The target is a BC1872 family protein from Bacillaceae, possibly one domain of it: MNIRKIECLIAENVFGWKTTYYQNIDIISAFTEDEEISIPDHFSPTSDITDSWKVIKELRYKGIYVTIDSMNCTVTAFVMKEDQTPPYNYRSTLATEQCESIEMNDLPLKICLVALKSLGVNVEGIVT

The starting design was a 64-residue minibinder: GIDRMRPSVIVTFMRRIQAKMPEHRATLQKFFKENEGKSDAEIAAALKADPRAADILESVLKQQ

Here is the predicted structure of the unmutated complex.
Amino acid sequence: MNIRKIECLIAENVFGWKTTYYQNIDIISAFTEDEEISIPDHFSPTSDITDSWKVIKELRYKGIYVTIDSMNCTVTAFVMKEDQTPPYNYRSTLATEQCESIEMNDLPLKICLVALKSLGVNVEGIVT
Amino acid sequence: GIDRMRPSVIVTFMRRIQAKMPEHRATLQKFFKENEGKSDAEIAAALKADPRAADILESVLKQQ
Repeated sequence: MNIRKIECLIAENVFGWKTTYYQNIDIISAFTEDEEISIPDHFSPTSDITDSWKVIKELRYKGIYVTIDSMNCTVTAFVMKEDQTPPYNYRSTLATEQCESIEMNDLPLKICLVALKSLGVNVEGIVT
Repeated sequence: GIDRMRPSVIVTFMRRIQAKMPEHRATLQKFFKENEGKSDAEIAAALKADPRAADILESVLKQQ
């Protein structure tokens, strides 16, 4: 799995940041609205739950909502749609990810994957 | 450039250069030993005052 590519895609597609990957030192430089930061050292949404929460928050500003199901160990991104009949408002699923174990230690990574898929980003070649 | 990088980013880059680039390892080992115990802000300032260390960082920033 190419974690750096996932991190570049999150920075670019969720946050709209400009990124540069410095392969020789394995660092992503990202220009946020306020400052330049380094990934993963200052922002690690694939491994740090606090940073993956920032991804969820940005999705919410785009009208995409995320649920985490601790029983099934899944992460689901969806939008709300309207209907003229009950229940009047319903969830329309955009993407679902399954954590690898009941410990859900890969939850930050799965949040990132569901975010990219919900935005129409193809991640199939990256996760293998 | 270096002028737009906050101190913690500068230190992170320099430590990765030391770790990943053998041609700079000895120079940066000396630089970090001379600045042992200093804050990121103090190390970033020391880097800007040390032309050899600053040139290393500038060269890496231009290679992408």

The binder's first helix lay across the target's strands and loops. Binder F13 sat against target Y22, I25 and I27, while binder I17, K20 and M21 also gathered around I25. Binder R16 formed a salt bridge with target D41 and hydrogen bonds to the backbone of I25 and D26. The binder's N-terminal loop reached target E35 and H42, and its C-terminal end rested on target T20 and Y22.

All structures and binding changes here are computational predictions, not observations. Each trial mutated the parent, the best binder up to that point.

## Trial 1

I17W with Q64L was predicted to weaken binding. Binder I17 had rested on target I25, and Q64 on target T20 and Y22. Tryptophan may have been too bulky, but no reliable complex emerged to show it.

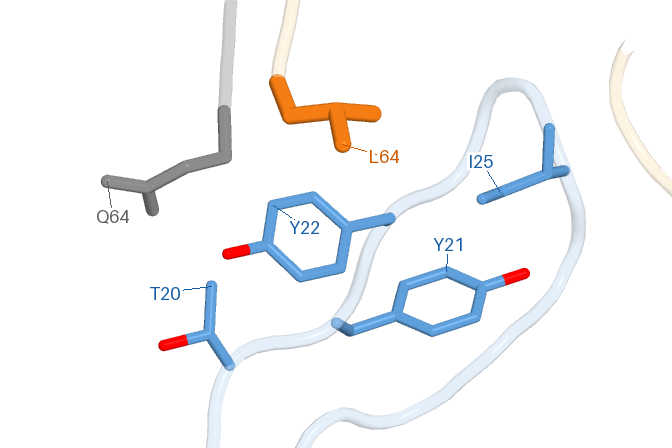
Binder Q64L near target T20, Y21, Y22 and I25, with the old side chain gray, the new one orange and target residues blue. Only one of the repeated predictions is pictured each time, with dashes for its possible hydrogen bonds; the description keeps to bonds found in a majority of the models.

## Trial 2

S8A and Q63E left predicted affinity about level. Alanine gave up the serine's hydrogen bond to target H42, while glutamate gained one to target N24. The effects may have cancelled or both been small. The parent was kept.

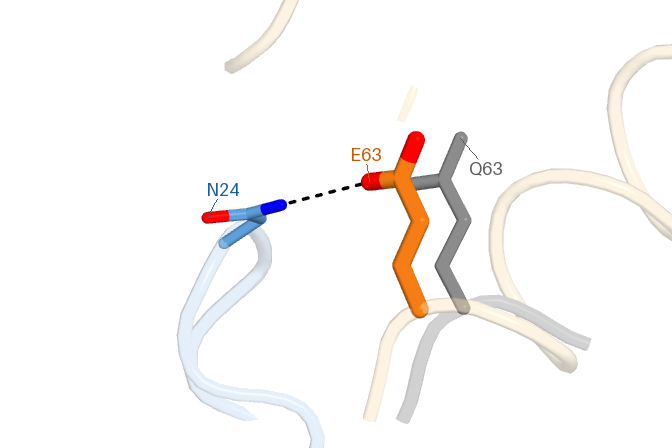
Binder Q63E beside target N24.

## Trial 3

V9R with F13Y scored below the parent, and the binder could not be placed with confidence. Both helix positions had made hydrophobic contacts, V9 with target I37 and F13 with target Y22, I25 and I27. Burying a charge or hydroxyl there could be costly.

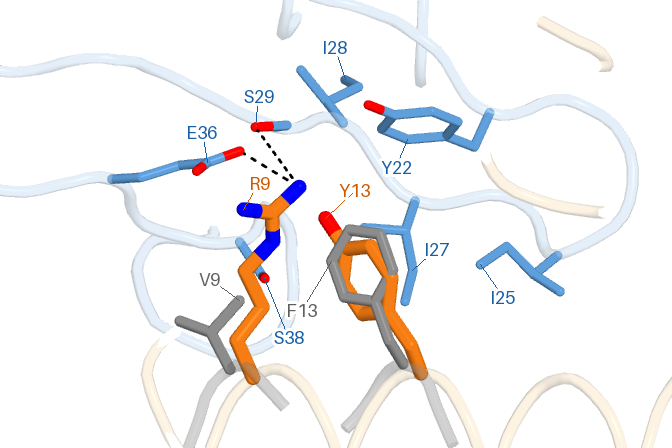
Binder F13Y and V9R among target Y22, I25, I27, S29, E36 and S38.

## Trial 4

With V9H and R16F, predicted affinity fell sharply. The binding geometry became uncertain, but phenylalanine cannot reproduce arginine's salt bridge to target D41 or its hydrogen bonds to the target backbone. Histidine against target I37 may have added to the loss.

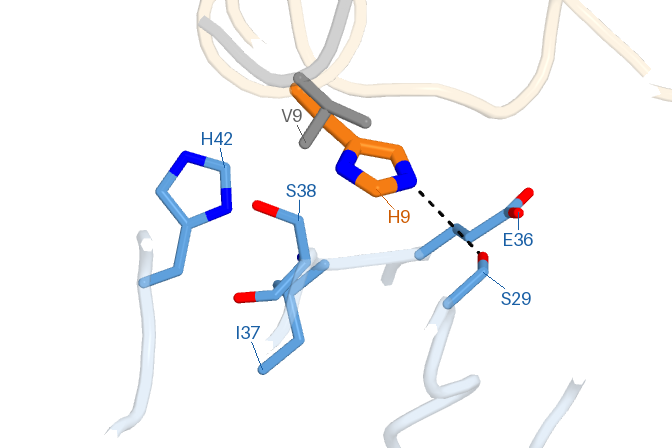
Binder V9H near target S29, E36, I37, S38 and H42.

## Trial 5

R4N plus I17G was predicted to bind worse, with no dependable placement. Binder R4 had only grazed target E36, so I suspect the glycine, which removes the side chain against target I25 and tends to destabilize helices.

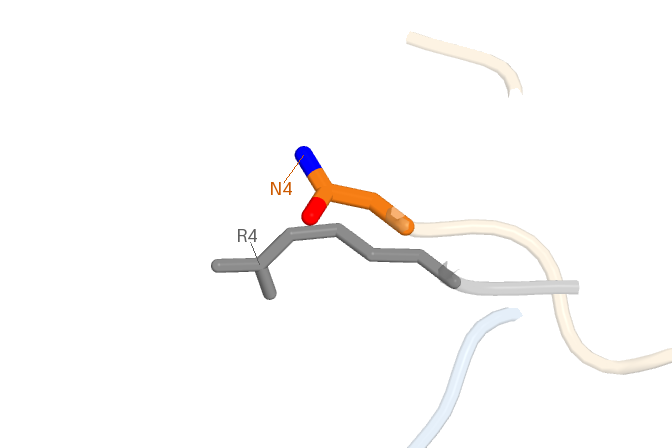
Binder R4N, with no target residue near enough to draw.

## Trial 6

R6S and K20Y were predicted to strengthen binding, and this design became the parent. Serine surrendered the loop's salt bridge to target E35, but tyrosine covered target D26 as well as I25, and binder R4 settled against target F31. A broad ring on an exposed isoleucine plausibly outweighed a surface ion pair.

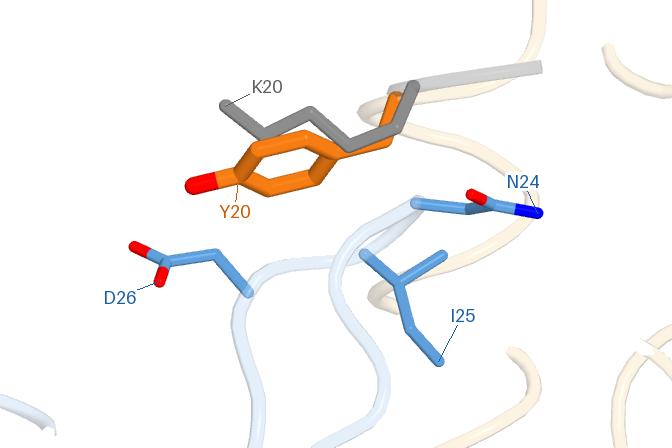
Binder K20Y beside target N24, I25 and D26.

## Trial 7

T12A with Q64N made little predicted difference, and neither was retained. Alanine still contacted target D41, suggesting that the threonine hydroxyl was dispensable. Asparagine lay against target Y22, where the glutamine had made no consistent contact in this parent.

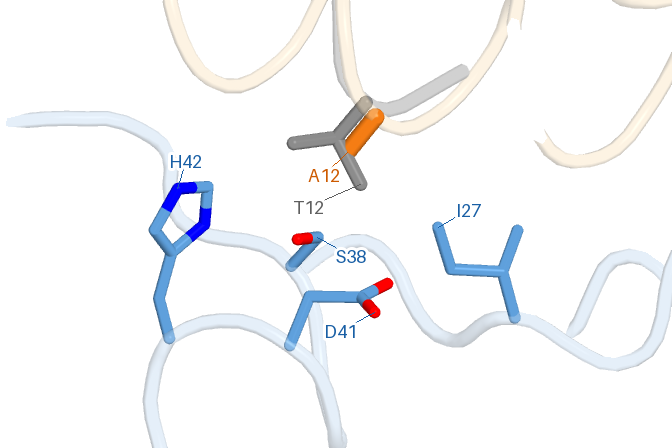
Binder T12A near target I27, S38, D41 and H42.

## Trial 8

For S8G and Y20S, the predicted effect was negative. Glycine lost the hydrogen bond to target H42, and serine merely brushed target N24 and I25. Since trial 2 had tolerated losing that bond, the missing ring seems the likelier cause.

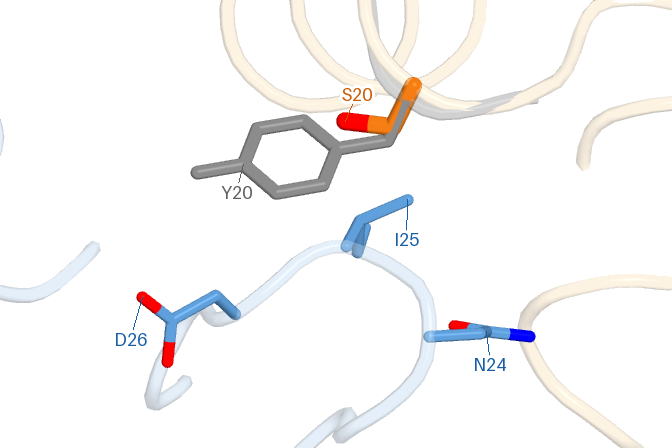
Binder Y20S beside target N24, I25 and D26.

## Trial 9

R4L with R16K lowered predicted affinity. Lysine kept the salt bridge to target D41 but lost the hydrogen bonds to the backbone of target I25 and D26, hinting that arginine's branched guanidinium offered more than charge. Leucine also lost the contact with target F31.

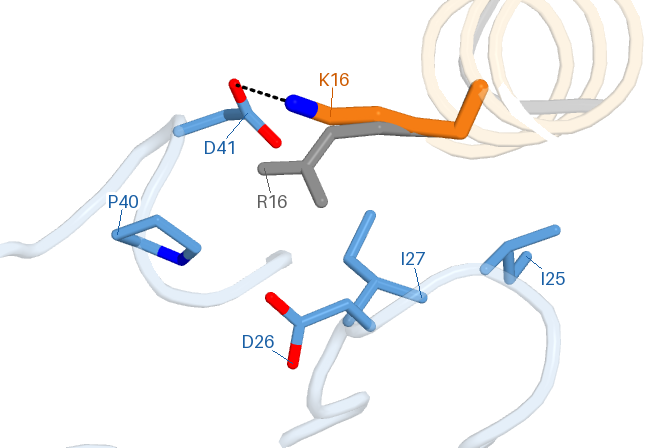
Binder R16K near target I25, D26, I27, P40 and D41.

## Trial 10

V9F and L61K scored above the parent and were carried forward. Valine had reached target E36 and I37; phenylalanine extended across S29 and S38 too. That wider footprint probably helped, given that lysine scarcely met target Y22 and binder R4 left target F31.

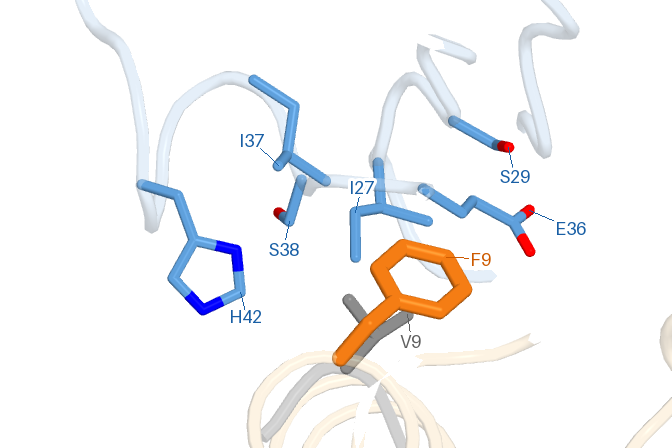
Binder V9F among target I27, S29, E36, I37, S38 and H42.

## Trial 11

R16E with M21F was predicted to weaken binding greatly, leaving no trustworthy model of the complex. Glutamate would put a negative charge where arginine had paired with target D41, making repulsion a likely cause. The effect of phenylalanine beside target I25 could not be separated out.

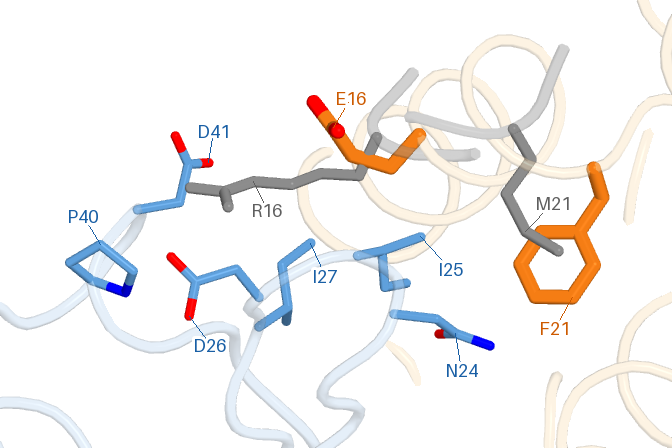
Binder R16E and M21F near target N24, I25, D26, I27, P40 and D41.

## Trial 12

Predicted affinity fell with F9Y and I17V. Tyrosine hydrogen-bonded to target S29 and added contacts with target I27 and H42, while valine still touched target I25. The contacts do not explain the decline, though valine is smaller and less suited to a helix.

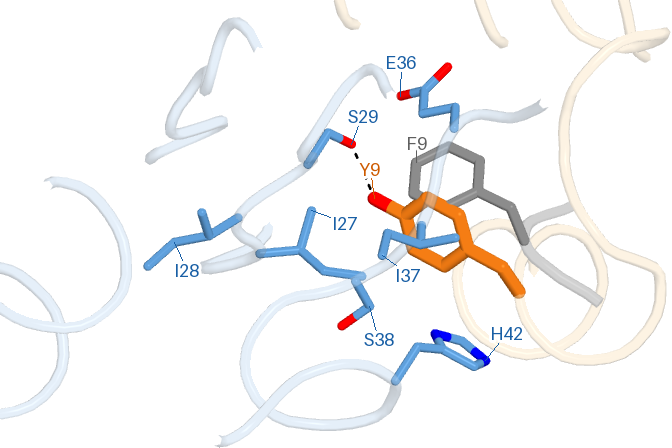
Binder F9Y among target I27, S29, E36, I37, S38 and H42.

## Trial 13

F9Y, now with K61E, was also predicted to bind worse. Tyrosine made the same contacts, glutamate remained marginal to target Y22, and binder S8 lost its hydrogen bond to target H42. Two losses sharing F9Y suggest that its hydroxyl cost more to bury than its new bond repaid.

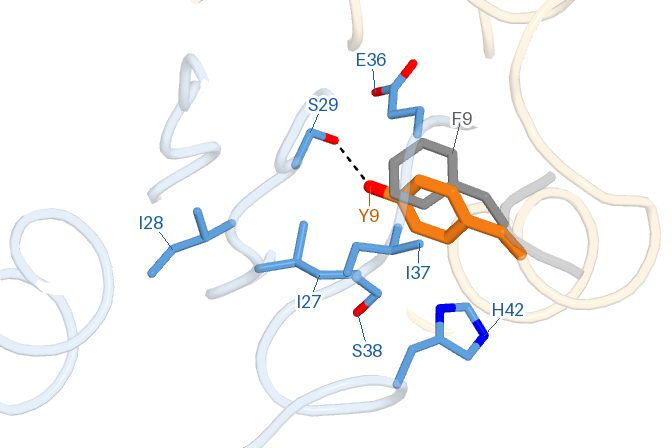
Binder F9Y with target I27, S29, E36, I37, S38 and H42.

## Trial 14

Y20L with Q63A scored far below the parent. Leucine held target I25 but no longer reached D26, whereas position 63 only skimmed target N24 before and after. This again pointed to the aromatic ring, for which an aliphatic side chain seemed a poor substitute.

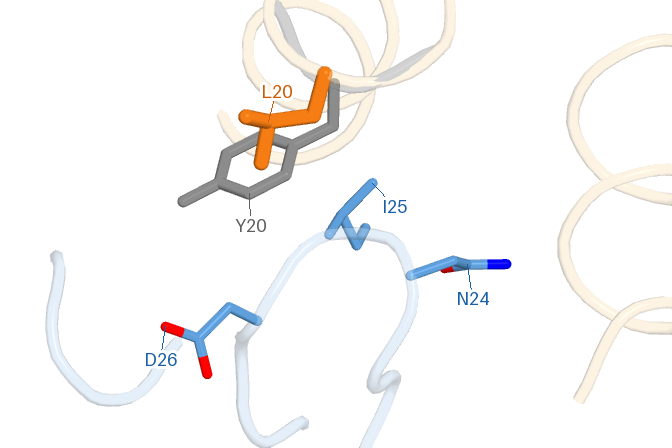
Binder Y20L beside target N24, I25 and D26.

## Trial 15

T12V and Q64L had a large negative predicted effect. Valine touched target H42 as well as D41, leucine stayed on target T20 and Y22, and binder R16 slipped off target I27. These modest shifts hardly account for the drop, although both mutations stripped polar groups from beside polar target residues.

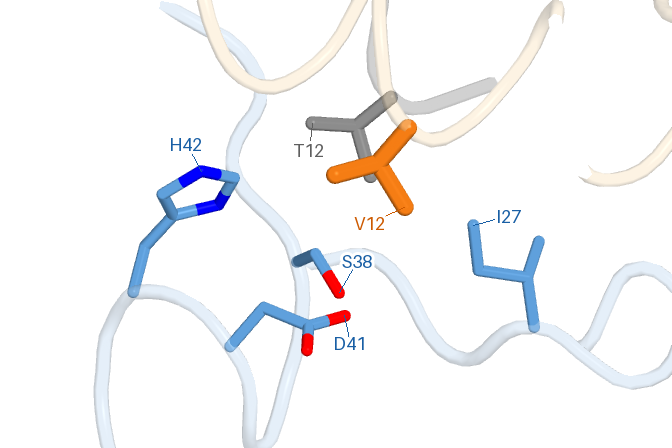
Binder T12V near target I27, S38, D41 and H42.

## Trial 16

M5I with K61L was predicted to weaken binding. Isoleucine, like methionine, only glanced off target E36, and leucine restored packing against target Y22. The contacts offer no explanation, but with trial 10 this suggests that position 61 need not be hydrophobic.

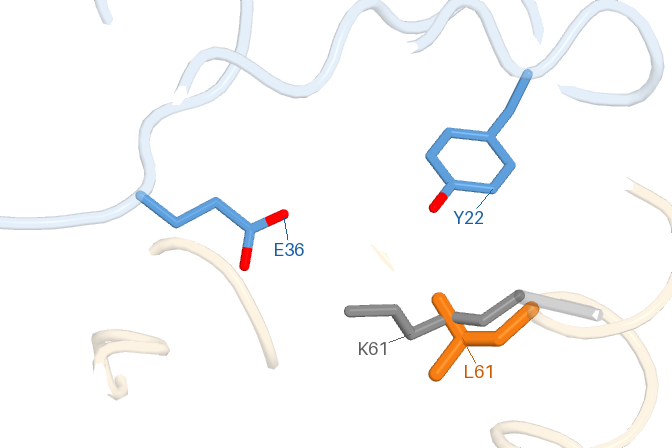
Binder K61L with target Y22 and E36.

## Trial 17

With M5K and M21L, predicted affinity rose, giving a new parent. Leucine kept methionine's contact with target I25, and lysine made no lasting contact. However, binder I2 now met target W17 and F43, and binder S6 hydrogen-bonded to the backbone of target D41, while S8 released target H42. The gain may have come indirectly, through a repositioned N-terminal loop.

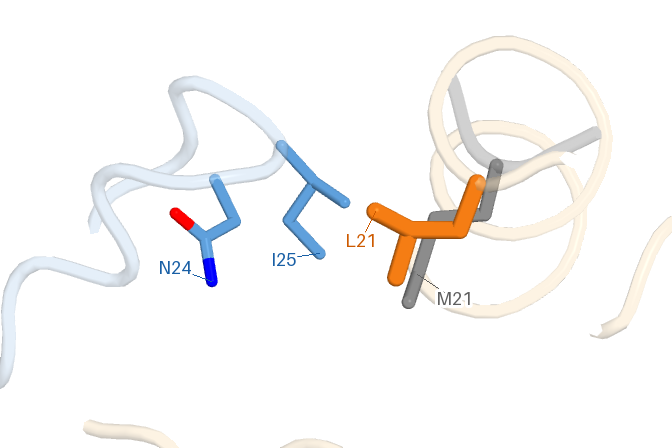
Binder M21L beside target N24 and I25.

## Trial 18

S6R and I17L scored below the parent. Arginine kept the hydrogen bond to the backbone of target D41, and leucine still touched target I25. But binder I2 came away from target W17 and F43, so the longer side chain at 6 may have disturbed the loop.

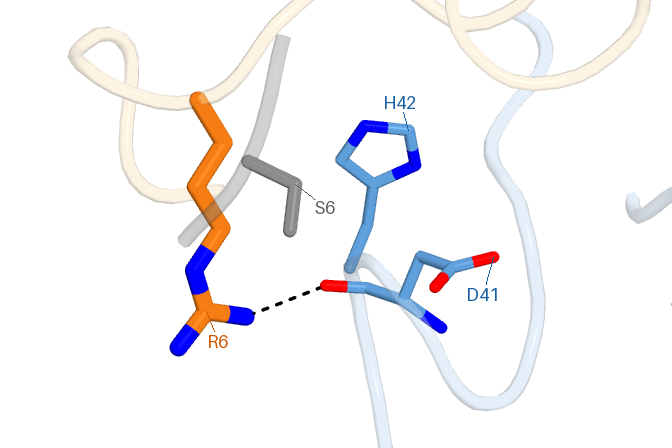
Binder S6R beside target D41 and H42.

## Trial 19

R4N with Q64N was predicted to bind worse. N64 gained hydrogen bonds to the backbone of target Y21 and Q23, but N4 lost the salt bridge to target E35, and binder S6 and P7 lost their hydrogen bonds to target D41 and H42. Since Q64N had been tolerated in trial 7, a loosened N-terminal loop seems the better explanation.

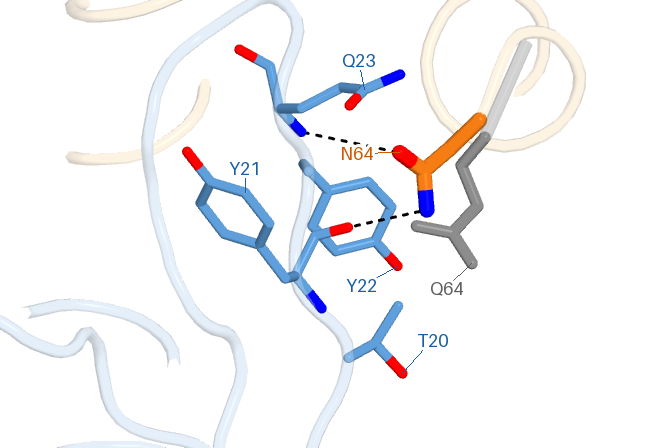
Binder Q64N near target T20, Y21, Y22 and Q23.

## What the target wants

The best design came from trial 17 and combined M5K, R6S, V9F, K20Y, M21L and L61K: GIDRKSPSFIVTFMRRIQAYLPEHRATLQKFFKENEGKSDAEIAAALKADPRAADILESVKKQQ

It was predicted to bind far better than the starting design, with a confidently modelled interface.

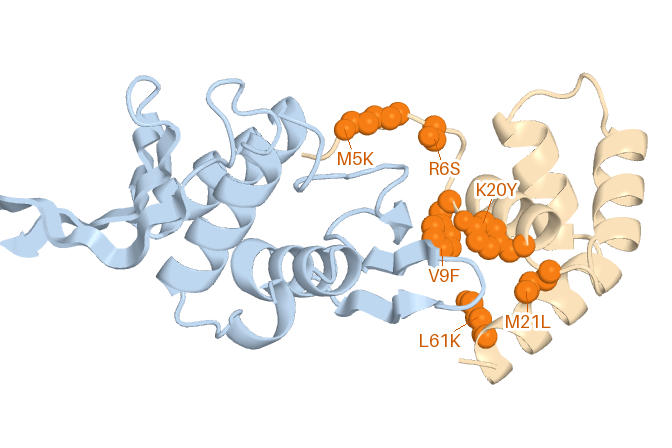
The final complex, with the target pale blue, the binder pale orange and side chains differing from the start as orange spheres.

Because mutations came in pairs, individual roles remain inferences. The predictions favor a first helix that surrounds target I25 with binder F13, I17, Y20 and L21, and lays F9 across target S29 and E36 to S38. They favor arginine at binder position 16, which can engage both target D41 and the backbone of I25 and D26.

In the binder's N-terminal loop, the favored arrangement has I2 on target W17 and F43, R4 paired with target E35, and a small serine at 6 beside target D41. At the other end, they favor polar residues at 61 and 64 against target Y22, specifically lysine and glutamine.

The predictions argue against replacing binder R16 or I17, removing the ring at 20, adding a hydroxyl or other polar group at 9 or 13, and introducing V12 together with L64. Extra contacts alone did not reliably raise predicted affinity.